# Replacements in a minibinder against a DUF4375 domain-containing protein

Target sequence: MNNEKKFDLAFWESSYSFFKKYYQQKNEVLRLFEEVSNSFPVENQKQYFTFTKGNKVSQGYNLDGFPYQVLDLVRDFDSQQGFNVRIMNWVGKGLFIFVYVGWDLTESFLENLSGSKDLPNAYLGIHPFRYSEIIRESKETKKTIDQSNQEDISVFWESIDLQERFDENLNILVDKINRAFEYTR

Starting binder: MKERRYIRITKKEAEALEKNLGDSVYVSPSPDEGGPINVTKAPDNPDYFEIDEDGLDDFDEFAVKKVLSKV

Backbone model:
């Protein structure tokens, strides 16, 4: 019979206040994402995109072992002509904006970004579904842009610093999304 | 109330999903729906896995189908 101690009782005793606070804070993030979503109704998206599915707020508790909350806007994931903006709070890892751009649109999007400080990181034409790899590899984006050879969706991204005030976060996110949409012109 | 849809996949297909989609795939030996793409052992056959198709968002569903089409 194996009598090894497998459970950390101090952790379990101390976790109550953490999880209560975590769920309260997570619900504030979800409320923030809903308010950001309300700033981009489908009717306004049609100025930029013929094929928009509108917005979706979603969440889970296990992206590489960490909880996450997501807001998607446009939600066109075609590998050649698609476009989506994803705001992701990856708990413990950061708050991010990911702009997914179909391969046929990537060159124009890069040209429109030229000279901008926005979205300094890019992961070009390579399966953009491995978040840890995207974040690790893309941090040297200017060095790796020409290494894509899969002709699939590109992702342009940056970290966002969460602020203490709800309205500041709302304004920051709305501004970044508006700028992302403008780069598709 | 409509029935939930599942995609039945082989072990080779589950391995392909893990390889290609990495962090987005959560494989569990028992039912657990914590991740974007949840892959659970099939209840009737240990050589197969199931994906809750109704639980996938459009981004993840596209990714899953793209990977599976290449297997």

Every structure and binding outcome here was computed rather than measured.

## Tyrosine 6 to isoleucine, aspartate 32 to asparagine, glutamate 33 to serine

These three binder replacements increased predicted affinity, and the variant became the running best. The contacts did not clearly explain why: loop residue Asp32 had hydrogen-bonded to target Tyr61, whereas none of the new residues touched the target consistently. Elsewhere, binder Asn20 and Lys66 gained packing against target His127 and Phe129, respectively, while binder Asp23 and Ser24 each lost a contact.

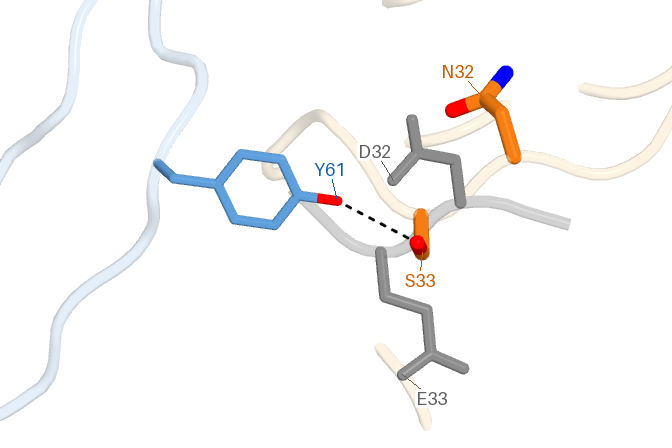
Aspartate 32 to asparagine and glutamate 33 to serine, with old side chains gray, new ones orange and target Tyr61 blue. Dashes in these pictures mark polar contacts in a single prediction; the text counts only contacts that most of the models share.

## Serine 33 to valine, phenylalanine 59 to tryptophan

Predicted binding was far weaker with this pair, so it was dropped. In the binder's second helix, Phe59 had nestled against target Phe77, Arg86, Tyr100 and Phe129, while binder Ser33 had no lasting contact. The variant could not be placed reliably. Tryptophan may have been too bulky, though valine could have contributed.

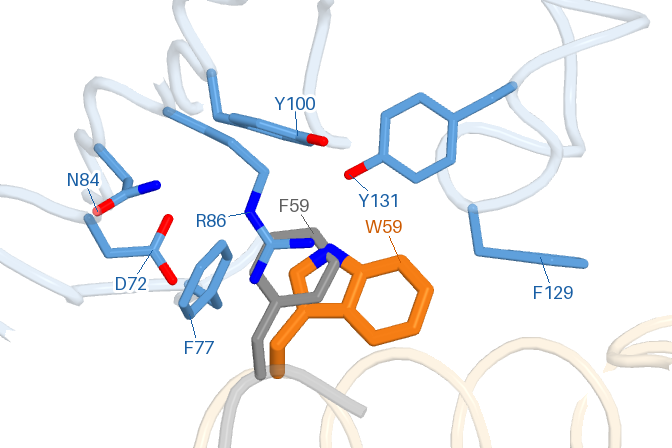
Phenylalanine 59 to tryptophan among target Phe77, Arg86, Tyr100 and Phe129.

## Glutamate 18 to aspartate, serine 24 to threonine, phenylalanine 62 to methionine

This variant scored far below the running best, with no dependable bound structure. Binder Phe62, also in the second helix, had rested against target Phe77 and Phe129, and flexible methionine may have matched those rings poorly. Binder Glu18 and Ser24 had made little or no contact, but their effects could not be separated out.

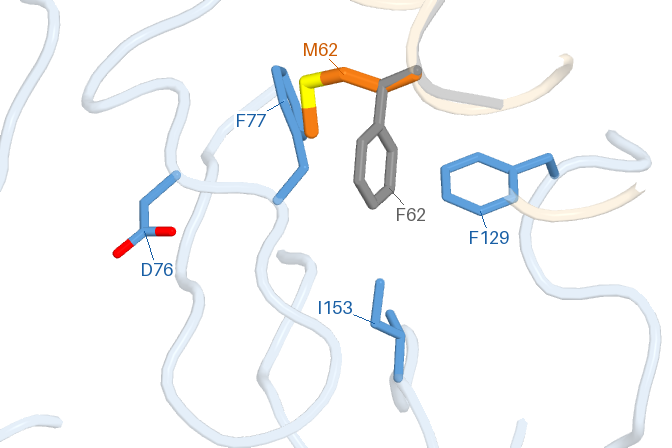
Phenylalanine 62 to methionine, overlaid on the earlier pose, near target Phe77 and Phe129.

## Tyrosine 26 to leucine, aspartate 57 to asparagine

Predicted affinity was essentially unchanged, and neither replacement was kept. Binder Leu26, on the second strand, packed against target Asn62, which tyrosine had only grazed. Neutralizing binder loop position 57 traded a salt bridge with target Arg86 for hydrogen bonds to target Ser58 and Asp72. Gains and losses may have cancelled.

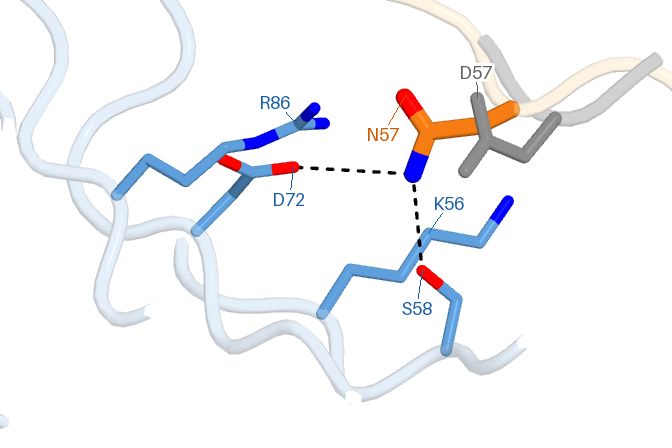
Aspartate 57 to asparagine beside target Lys56, Ser58, Asp72 and Arg86.

## Glutamate 18 to lysine, serine 33 to glutamate, phenylalanine 62 to alanine

The modelled interaction got much weaker, and its geometry became uncertain. Of these binder residues, only Phe62 had held steady contacts, and Glu33 merely restored the starting residue. A plausible cause was that alanine was too small to reach target Phe77 and Phe129, although the charge reversal at position 18 might also have mattered.

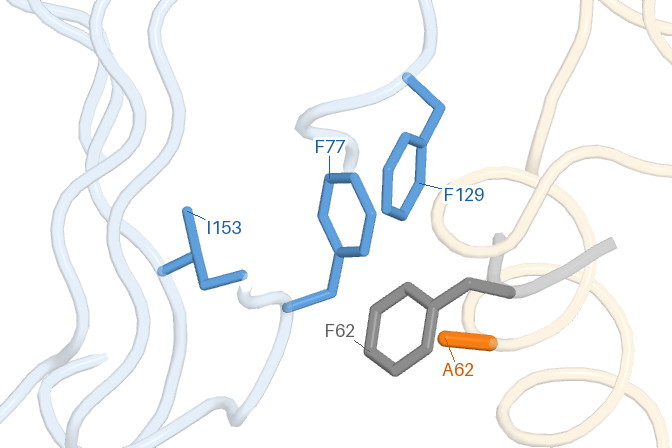
Phenylalanine 62 to alanine near target Phe77, Phe129 and Ile153.

## Leucine 21 to glutamine, lysine 66 to glycine

Together, these replacements sharply decreased predicted affinity and left no trustworthy pose. Binder Leu21, in the first helix, and Lys66, in the second, had both leaned on target Phe129. The lysine had also hydrogen-bonded to target Ser79 and paired with target Asp152. Glutamine probably suited the aromatic surface poorly, while glycine removed a side chain and may have loosened the helix.

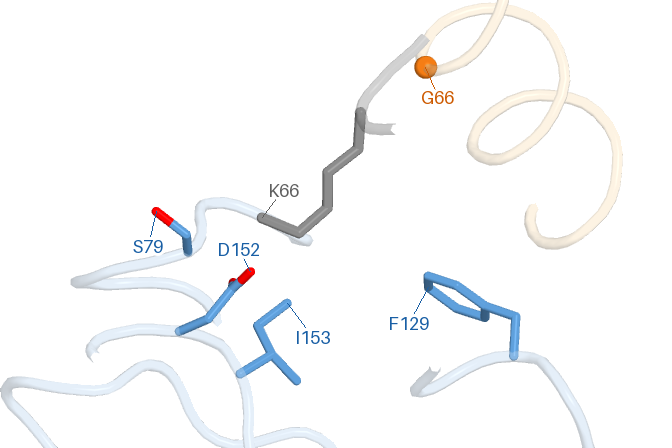
Lysine 66 to glycine beside target Ser79, Phe129 and Asp152.

## Lysine 19 to glycine, serine 24 to threonine

The pair scored below the running best, with the binder's placement unresolved. Binder Lys19 had hydrogen-bonded to target Arg130 through its backbone, so glycine may have acted by destabilizing the first helix. Binder Ser24 had only brushed target Leu63 and Tyr131, but branched threonine could have altered its loop.

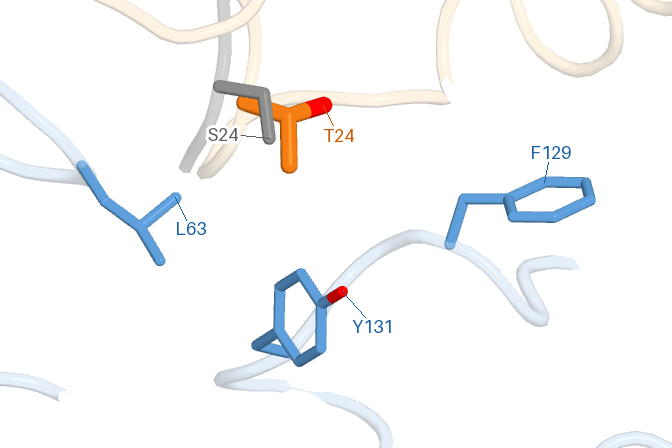
Serine 24 to threonine near target Leu63, Phe129 and Tyr131.

## Serine 33 to methionine, phenylalanine 62 to valine

Predicted binding was weaker for this variant, and no convincing complex emerged. Valine kept binder position 62 hydrophobic but probably could not cover target Phe77 and Phe129 as the ring had. Binder Ser33 had no steady contact to lose, and methionine's share remained unknown.

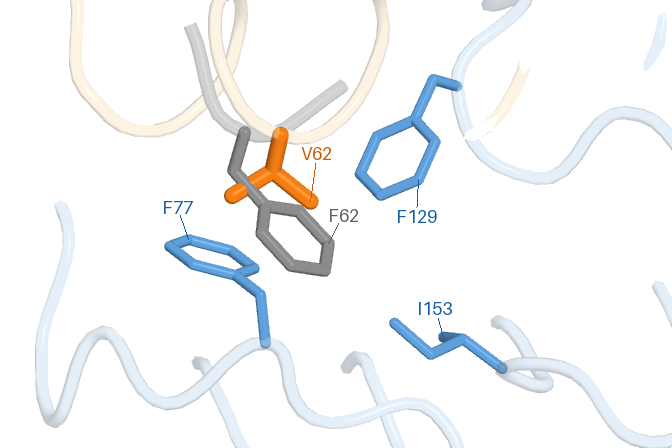
Phenylalanine 62 to valine with target Phe77, Phe129 and Ile153.

## Lysine 66 to histidine

This single replacement made the modelled interaction much stronger and joined the running best. Like lysine, binder His66 hydrogen-bonded to target Ser79 and packed against target Phe129. It exchanged the salt bridge with target Asp152 for a hydrogen bond and added packing against target Ile153. A compact ring with polar nitrogens seemed to suit this partly polar, partly hydrophobic patch. Among other shifts, binder Asp57 gained a salt bridge with target Lys56.

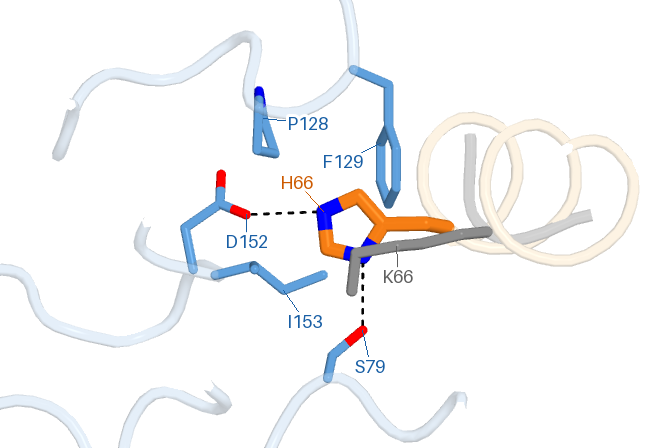
Lysine 66 to histidine among target Ser79, Phe129, Asp152 and Ile153.

## Phenylalanine 59 to glutamate

Predicted affinity decreased steeply with glutamate here, and the binder had no well-defined pose. The replacement removed the ring that had contacted target Phe77, Arg86, Tyr100 and Phe129. Despite the nearby arginine, burying a carboxylate among aromatic residues was probably costly.

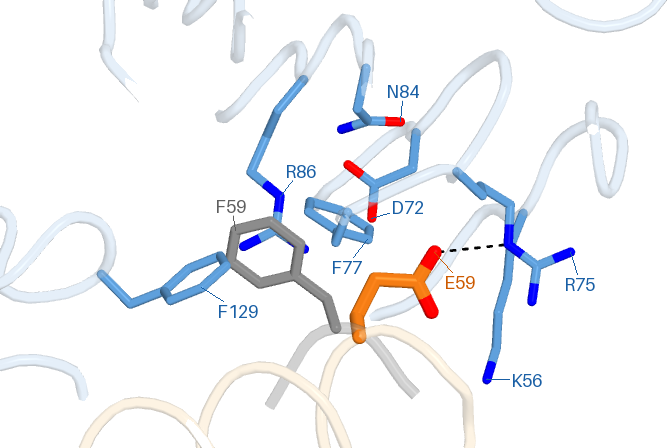
Phenylalanine 59 to glutamate near target Phe77, Arg86 and Phe129.

## Aspartate 23 to glutamate, glycine 55 to glutamine

With these two loop replacements, predicted binding was stronger, and both were carried forward. Binder Glu23 kept aspartate's hydrogen bonds to target Ser132 and the backbone of Tyr131 and Ser132, while adding packing against target Trp90 and Tyr131. It lost a backbone hydrogen bond with target Asp64, but its charge no longer sat close to that acid. The extra reach probably helped, although binder Gln55, which made no steady contact, could have acted indirectly.

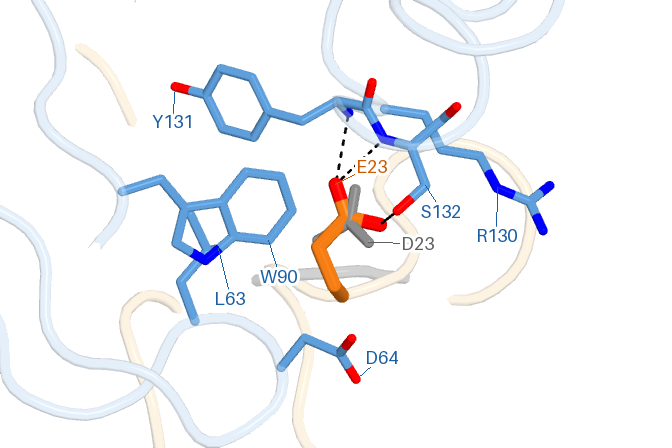
Aspartate 23 to glutamate among target Asp64, Trp90, Tyr131 and Ser132.

## Aspartate 57 to valine, histidine 66 to lysine

This combination scored far below the running best and gave no reliable complex. Valine could not maintain binder Asp57's salt bridges with target Lys56 and Arg86, and lysine undid the earlier favorable replacement at binder position 66. Both plausibly contributed.

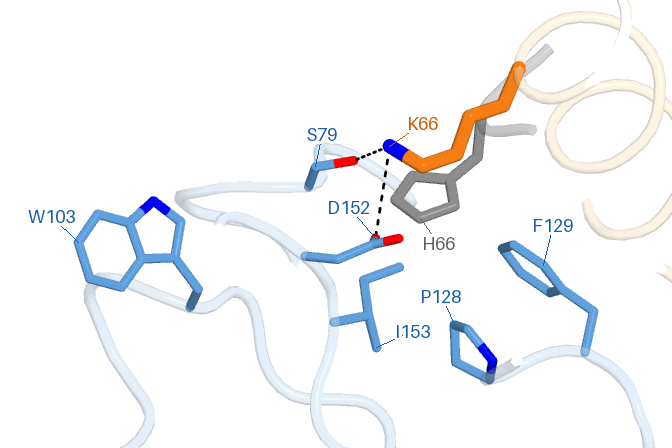
Histidine 66 to lysine beside target Ser79, Phe129, Asp152 and Ile153.

## Leucine 21 to glutamate, histidine 66 to phenylalanine

Much weaker predicted binding followed these replacements, leaving the pose in doubt. Phenylalanine retained a ring at binder position 66 but could not supply histidine's hydrogen bonds to target Ser79 and Asp152. Glutamate put a charge where binder Leu21 had met target Phe129. Either could have explained the decline.

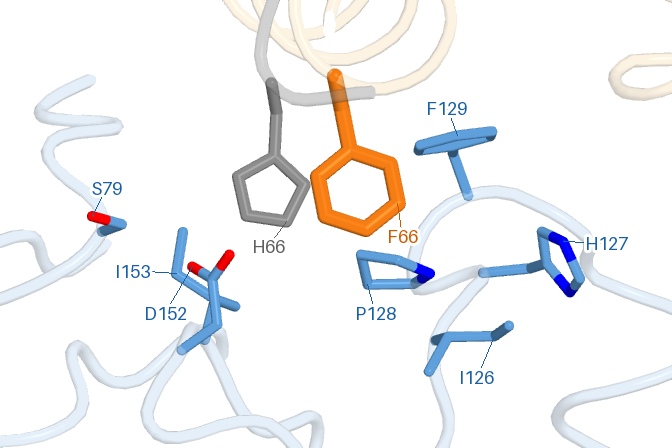
Histidine 66 to phenylalanine near target Ser79, Phe129 and Asp152.

## Asparagine 20 to leucine, leucine 21 to proline, tyrosine 26 to phenylalanine

Here the modelled interaction got far weaker, with no credible bound arrangement. Binder Asn20 and Leu21 had lain against target His127 and Phe129, respectively, and proline may have distorted their helix. Binder Tyr26 by then hydrogen-bonded to target Asn62 and the backbone of target Asp64, so losing its hydroxyl could also have hurt.

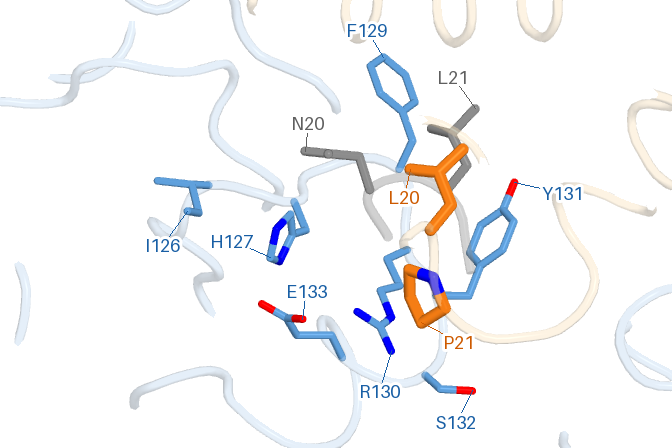
Asparagine 20 to leucine and leucine 21 to proline, overlaid on the earlier pose, near target His127 and Phe129.

## Proline 36 to aspartate, phenylalanine 59 to isoleucine, phenylalanine 62 to tryptophan

Predicted affinity decreased greatly for this variant, and its contacts could not be assigned. Binder loop residue Pro36 had packed against target Tyr68, while both phenylalanines had shared target Phe77 and Phe129. Reshaping that aromatic cluster probably spoiled the fit, though no replacement was isolated.

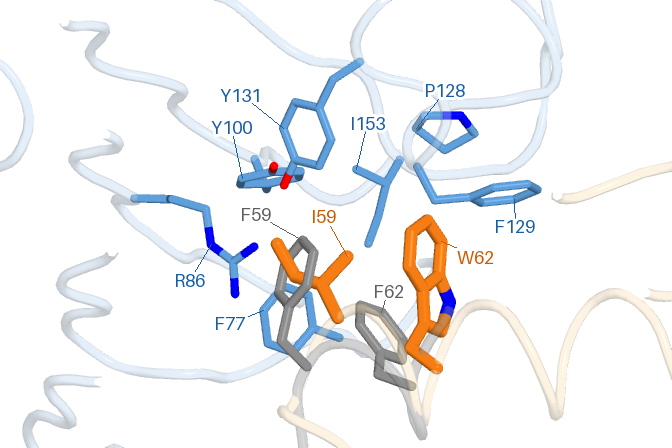
Phenylalanine 59 to isoleucine and phenylalanine 62 to tryptophan among target Phe77, Tyr100 and Phe129.

## What the predictions favored

The overall best scored far above the start and carried Ile6, Glu23, Asn32, Ser33, Gln55 and His66.

Final binder: MKERRIIRITKKEAEALEKNLGESVYVSPSPNSGGPINVTKAPDNPDYFEIDEDQLDDFDEFAVKHVLSKV

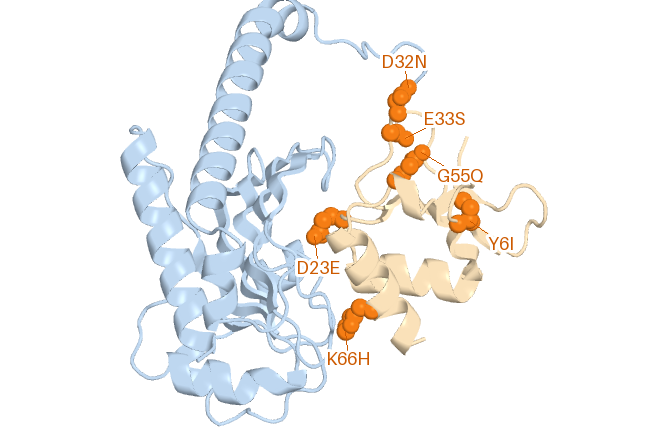
The whole final complex, with the target pale blue, the binder pale orange and side chains differing from the start as orange spheres.

The predictions favored surrounding target Phe129 with binder Leu21, Phe59, Phe62, Ala63 and His66. Single replacements gave the clearest evidence: phenylalanine over glutamate at 59, and histidine, a ring able to hydrogen-bond, over lysine at 66. Support for leucine at 21 and phenylalanine at 62 came only from combined replacements.

Around that core, the favored binder had glutamate at 23 reaching target Tyr131 and Ser132, and acids at 57 and 58 facing the target's Lys53, Lys56, Arg75 and Arg86, although asparagine at 57 was tolerated alongside leucine at 26. The predictions argued against resizing either phenylalanine, putting polar residues at 21 or 59, removing hydrogen bonding at 66, or introducing glycine or proline into the contacting helices.